The target is a metallophosphoesterase family protein from Paenibacillus.

Target sequence: MTGRAGKPNRMSEEEYIGELQKLLRRNPDVLMLHQGPDVPAFGLPGHAGIRRELSAGPPLLLCCGHVHWDRPMAELDNGTQVINTDGRVLVFAAAELD

Starting nanobody, numbered sequentially: EVQLLESGGGLVQAGDSLRLSCAASGRTSSLLAMGWFRQAPGKEREFVAAIILIVDITYYADSVKGRFTISRDNAKNTVYLQMNSLKPEDTAIYYCAAYKPGEAVRLYDANGVNYWGQGTQVTVSS

This is the structural model for those sequences.
């Protein structure tokens, strides 16, 4: 029975990237996503496909979560500031607590 | 609902400084950002500055960068615009703006603003 359902759900990743592309065409200054980019320069985990989509016409600020980072923020090579809220209820307040 | 009340406008000479204030009241805990737009006679309302309330990251229009500084006072739900080295070209009605969270928010576009103040006049004489 399991052999029939062996195909991955490729539409969910392709659909997610497609929705991201629609949001980016609105030329947002601040973007809020469930899942965010990786940041290889700092060894921060995330989605490389999202990072690549952000490289042309990047937003100023991206808020995201899903994956834990050992820091609340990082800057992408293109200048986009990324705030990671995972595990840090309202990351802003946690950063201020030191 | 959020209400915005601007103050601090007036008549000054070129080269002077002026500080605008915007006090927010109501359901302010859900705001993403606050900022300022301005409208000169015969022109469209244009972005001046914004601050992201959870992280104090600031953004400026190129025409004011280096001269204007946006800041805030958490205790009072108040945002300030310090305007230095004022020029006659800065003459406008200055509007406080507030933004709700959303998937894709446009700070630089007046149509992205959710709440407006009634405006305060700034006039810079040569």

All structures and outcomes here come from comparing computed predictions, not from measurement.

Problem: What does V55Y+Y59V+E103W+V105Y, spanning the binder's CDR2 and CDR3 loops, do to the starting template?

Solution: It ranks worse, with no reliable placement on the target. In the template, Glu103 pairs backbones with target Met32, and Val105 with target Asp29 and Val30. Bulky rings may disturb this pairing, though the CDR2 mutations could also be responsible.

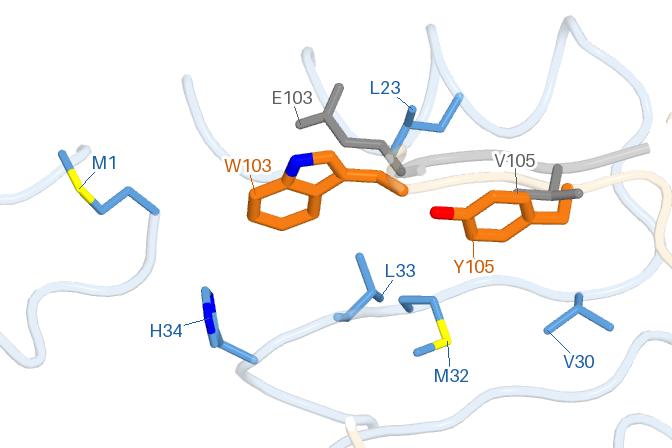
E103W+V105Y near target Leu23, Val30 and Met32, with old side chains gray, new ones orange and target residues blue. Here and below, any dashes link polar atoms that lie close in one sampled model; the discussion ignores those that don't recur across predictions.

Problem: How does P101I in CDR3 fare?

Solution: It ranks better and becomes the template. Pro101 only grazes target Met32, whereas Ile101 packs against it and target Ala93, probably covering more nonpolar surface. The binder also shifts, gaining contact with target Leu61 through Ile57 and leaving target Leu60.

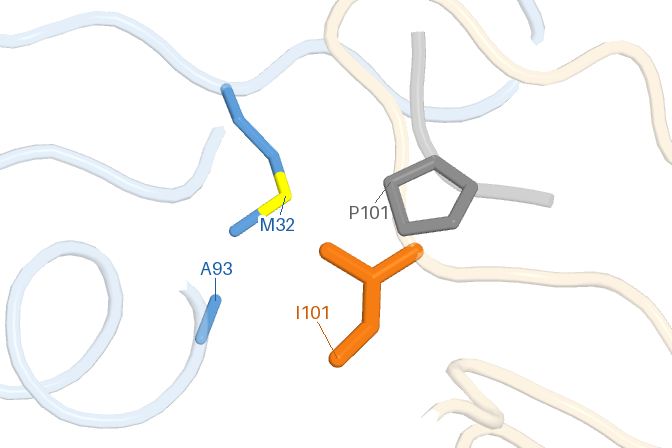
P101I beside target Met32 and Ala93.

Problem: What follows from Y59F+G102V+R106I+Y108N?

Solution: Predicted binding is far weaker, and the docking is uncertain. Three of the replaced residues touch the target only lightly, but Tyr108 lies against target Asp29. Losing its ring is one possible cause.

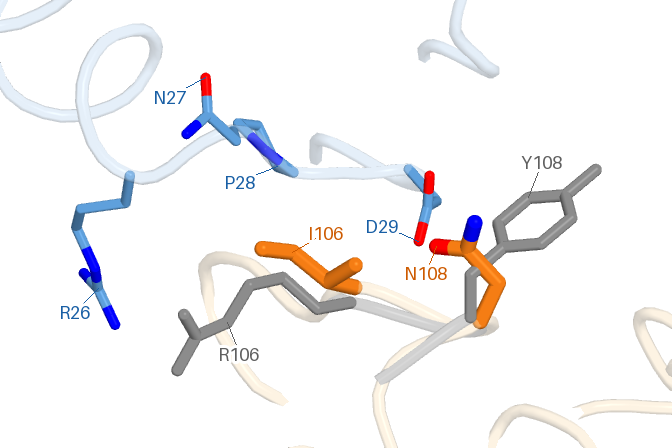
R106I+Y108N overlaid on the template's pose, by target Arg26 through Asp29.

Problem: What about reversing a CDR3 charge with E103R?

Solution: The calculation favors it, and it is carried forward. Arg103 keeps the backbone hydrogen bond to target Met32, packs against target Leu23 and forms a salt bridge with target Asp98. A long, positive side chain plausibly suits these helix residues better than an acid does.

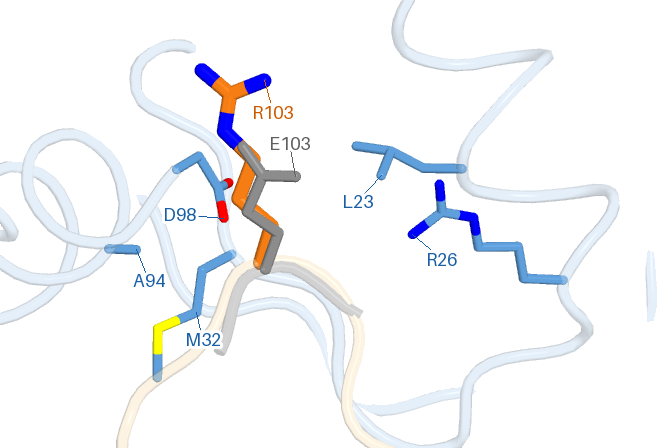
E103R with target Leu23, Met32 and Asp98.

Problem: How does L32F+G102S+R103S+Y108E compare?

Solution: It is a far poorer predicted binder, without a dependable pose. Serine lacks the reach of Arg103 toward target Asp98, and Glu108 would put an acid beside target Asp29. Neither explanation is tested alone.

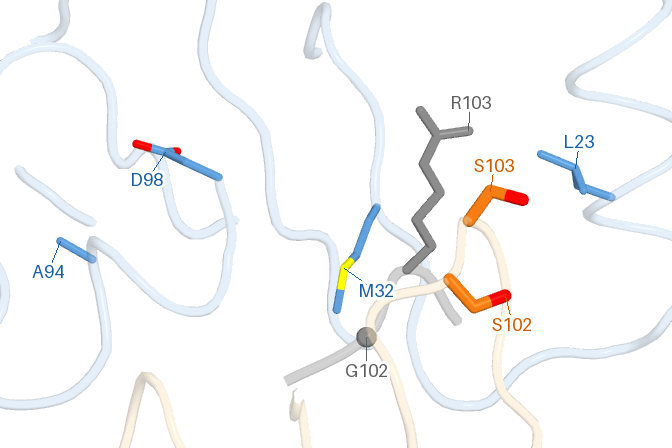
G102S+R103S near target Leu23, Met32 and Asp98.

Problem: Where does I57H+R103Y+L107W rank?

Solution: Far worse, and no clear docking emerges. In the template, Ile57 rests on target Leu61 and Ile83, and Leu107 on target Asp29 and Val30. Rings may fit these spots poorly, and tyrosine cannot supply the charge of Arg103.

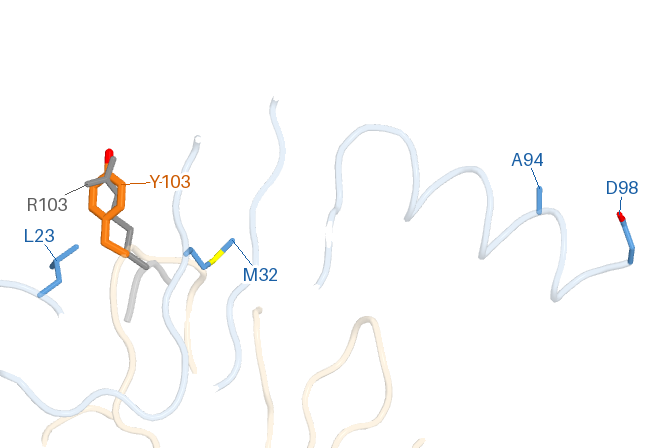
R103Y among target Leu23, Met32, Ala94 and Asp98.

Problem: What does L32Y in CDR1 do by itself?

Solution: The calculation strongly disfavors it. Binder Leu32 sits against Val30 in a target strand, and this single mutation leaves no trustworthy pose. The site may lack room for a large ring with a polar tip.

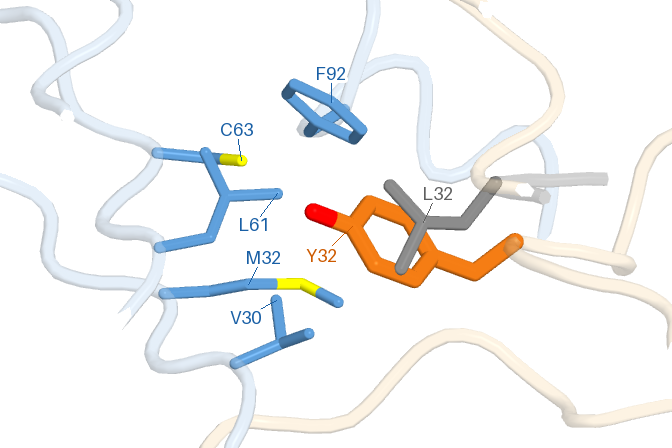
L32Y near target Val30, Met32 and Leu61.

Problem: How does L32I+R103G+V105L turn out?

Solution: Predicted binding is much weaker, with the placement unresolved. Two mutations are conservative, though both adjoin target Val30. Glycine removes the side chain that reaches target Leu23 and Asp98, and may also loosen the paired backbone.

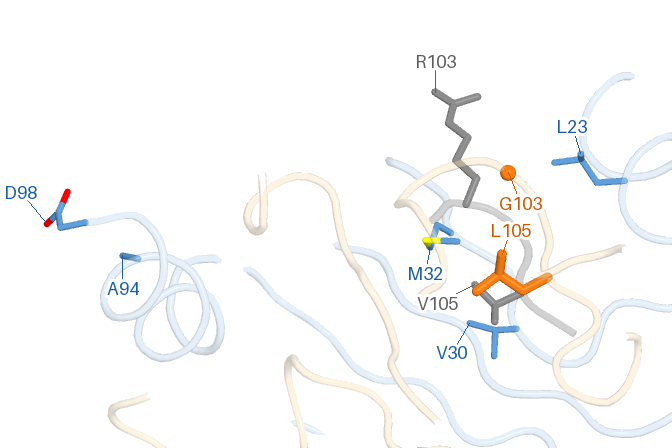
R103G+V105L with target Leu23, Val30 and Asp98.

Problem: What is the effect of I52A in CDR2?

Solution: It ranks worse. Ile52 packs against Leu61 in a target strand, which alanine scarcely reaches. The binder shifts, and its Ile57 trades target Leu61 for Gln81, suggesting that the larger side chain helps seat CDR2 on this hydrophobic patch.

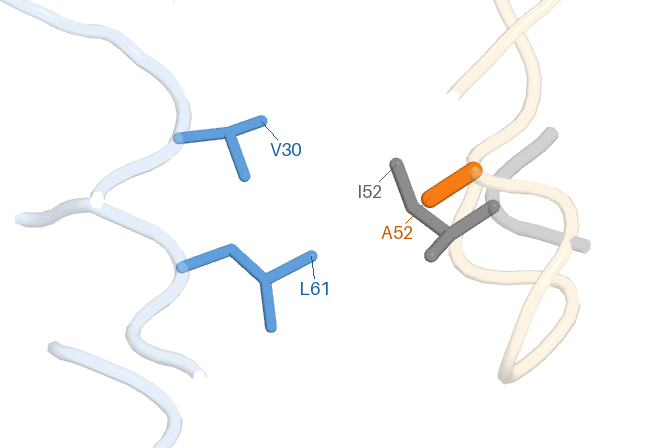
I52A beside target Val30 and Leu61.

Problem: What happens with L32K+G102K+R103K+L107W?

Solution: The variant is heavily disfavored and cannot be placed reliably. Lys103 preserves the positive charge, but Lys32 would bring a charge against nonpolar target Val30, and Trp107 might crowd the same strand.

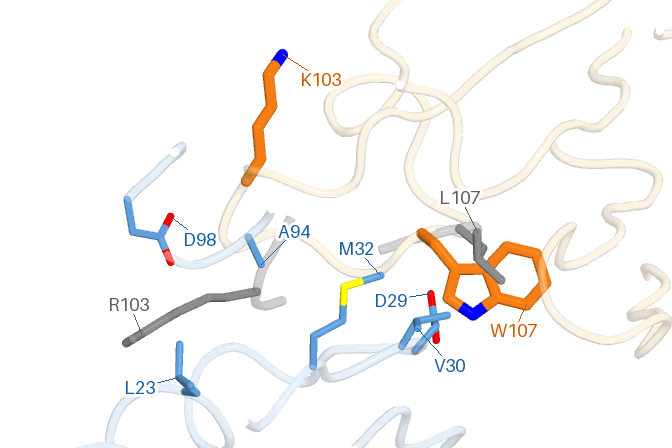
R103K+L107W overlaid on the template's pose, near target Asp29, Val30 and Asp98.

Problem: How does V55Y fare alone?

Solution: It ranks about the same, so the template keeps valine. Either side chain packs against target Ile83, and the ring apparently adds little. This mutation alone therefore does not account for the first round's result.

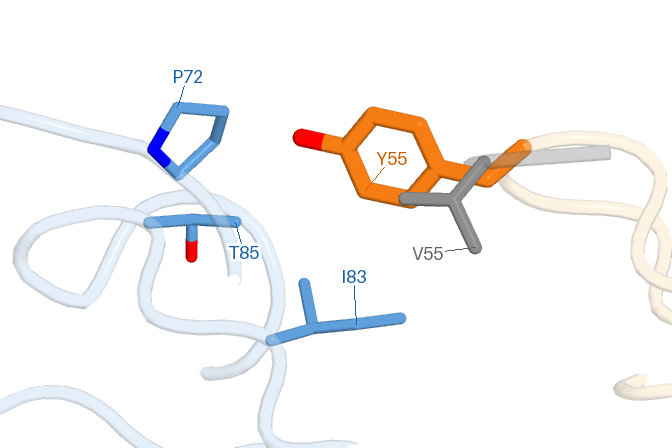
V55Y with target Pro72, Ile83 and Thr85.

Problem: What comes of I57M+I101L+R103H?

Solution: It is a poorer predicted binder. Met57 exchanges target Ile83 for Gln81, Leu101 loses target Ala93, and His103 keeps its backbone bond but lacks the salt bridge to target Asp98. Any of these losses could contribute.

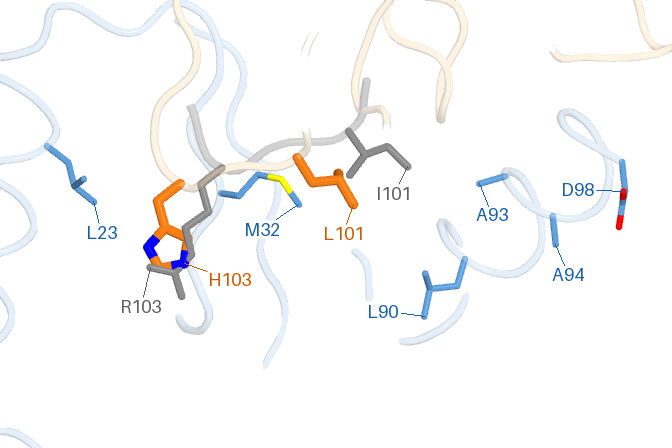
I101L+R103H near target Met32, Ala93 and Asp98.

Problem: Where does S29V+G102Q+R106F rank?

Solution: Better, and all three mutations enter the template. Arg106 hydrogen-bonds to the backbone of target Arg26 and Asn27, while Phe106 instead packs against both and target Pro28. Val105 also gains packing on target Val30. The ring is a plausible cause, since Val29 makes no lasting contact and Gln102 only brushes target Met32, but this round cannot separate them.

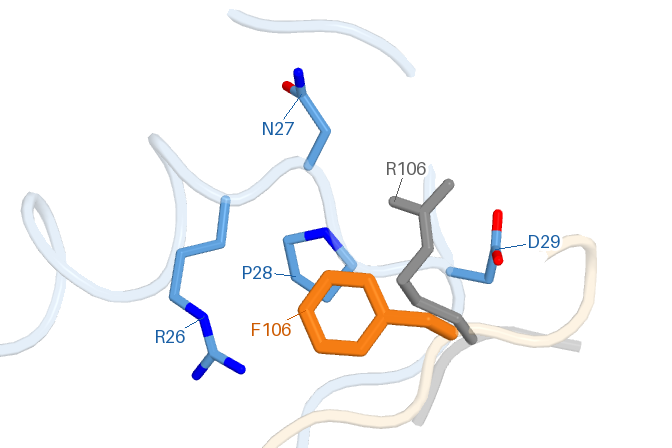
R106F beside target Arg26, Asn27 and Pro28.

Problem: What does the CDR1 reversion V29S do?

Solution: The ranking is essentially unchanged, and the template keeps Val29. Ser29 just skims target Ala93 and Leu97, while binder Leu32 loses its packing on target Met32. The previous gain thus seems to come from CDR3.

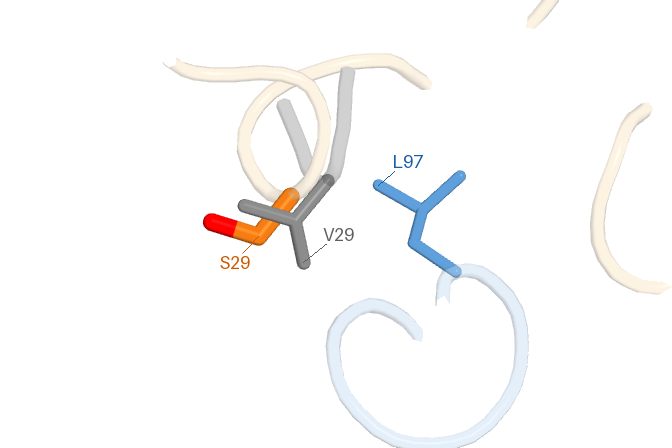
V29S near target Leu97.

Problem: How does S30R+L32D+Y59F compare?

Solution: It ranks far worse and has no convincing pose. Binder Ser30 and Tyr59 make little or no contact, but Leu32 covers target Val30 and Met32. Burying an acid there would probably be costly.

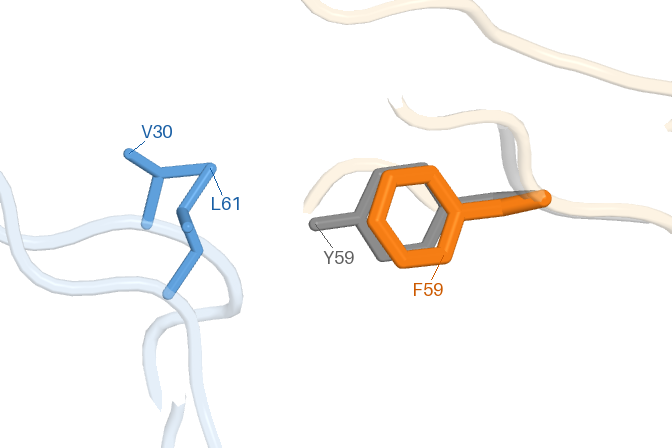
Y59F overlaid on the template's pose, by target Val30 and Leu61.

Problem: What results from K100Y+V105L+L107R, all in CDR3?

Solution: Predicted binding is far weaker, and the docking is doubtful. Binder Lys100 has no stable contact, whereas Val105 and Leu107 both hydrogen-bond to target Asp29 through their backbones and pack against target Val30. Extra bulk or charge may upset that close fit.

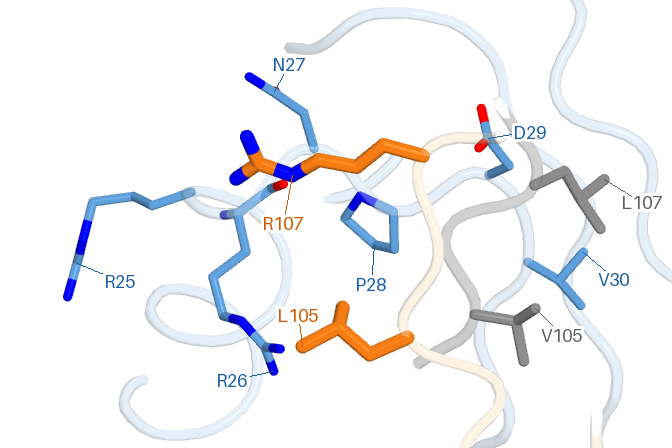
V105L+L107R overlaid on the template's pose, near target Pro28, Asp29 and Val30.

Problem: How does V29S+L32I+A104I+F106Y fare?

Solution: It is a better predicted binder and becomes the template. Where Ala104 makes only glancing contacts, Ile104 packs against target Leu23, Arg26 and Pro28, perhaps filling spare room. Tyr106 keeps packing on target Arg26 and Pro28 and adds a hydrogen bond to the former's backbone. Ile32 trades target Val30 for Leu90, and CDR2 gains contacts with target Met73 and Ile83. No single mutation can take the credit.

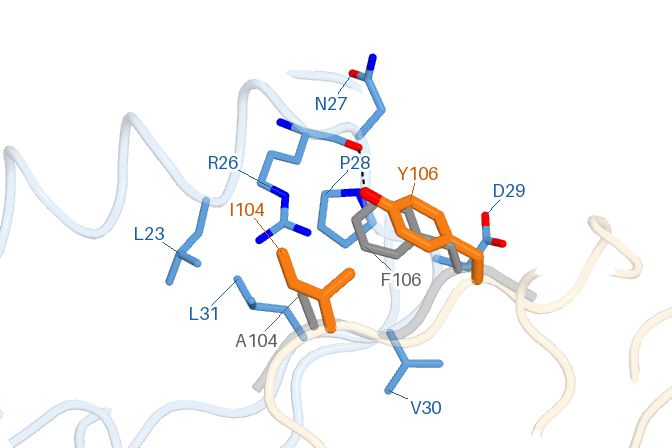
A104I+F106Y with target Leu23, Arg26 and Pro28.

The best design overall carries L32I+P101I+G102Q+E103R+A104I+R106Y. It ranks far better than the start, and its interface is predicted with confidence.

Final sequence: EVQLLESGGGLVQAGDSLRLSCAASGRTSSLIAMGWFRQAPGKEREFVAAIILIVDITYYADSVKGRFTISRDNAKNTVYLQMNSLKPEDTAIYYCAAYKIQRIVYLYDANGVNYWGQGTQVTVSS

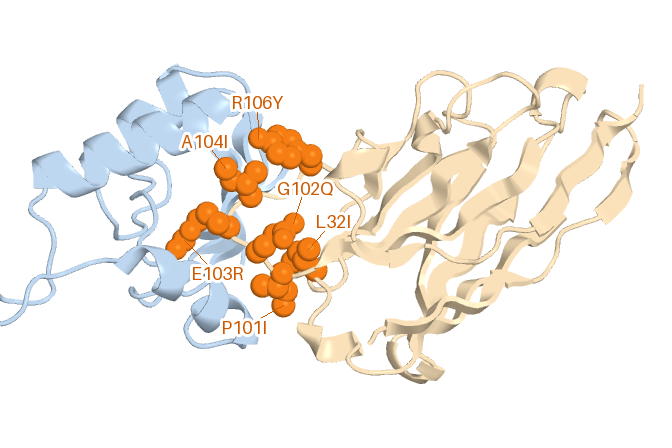
The final complex, with the target pale blue, the binder pale orange and side chains that differ from the start as orange spheres.

The predictions favor a binder whose CDR3 backbone, at positions 103, 105 and 107, hydrogen-bonds along the target strand from Asp29 to Met32. Isoleucine at 101 and arginine at 103 have the clearest support, each having helped alone. In the final model, Arg103 packs against target Leu23, Leu31 and Leu97 and bonds to the backbone of target Met32, Ala93 and Ala94. Its earlier salt bridge is absent, so reach and hydrogen bonding may matter as much as charge.

Around this core, the calculation prefers aliphatic side chains at binder positions 32 and 52, and accepts valine or tyrosine at 55. Isoleucine at 104 and an aromatic ring at 106 appear to suit the surface around target Pro28, although both arrived with other mutations.

The predictions argue against tyrosine at binder position 32 and alanine at 52. On the weaker evidence of combined mutations, they also discourage placing a charge at 32 or replacing the binder's Ile57, Arg103, Val105, Leu107 or Tyr108.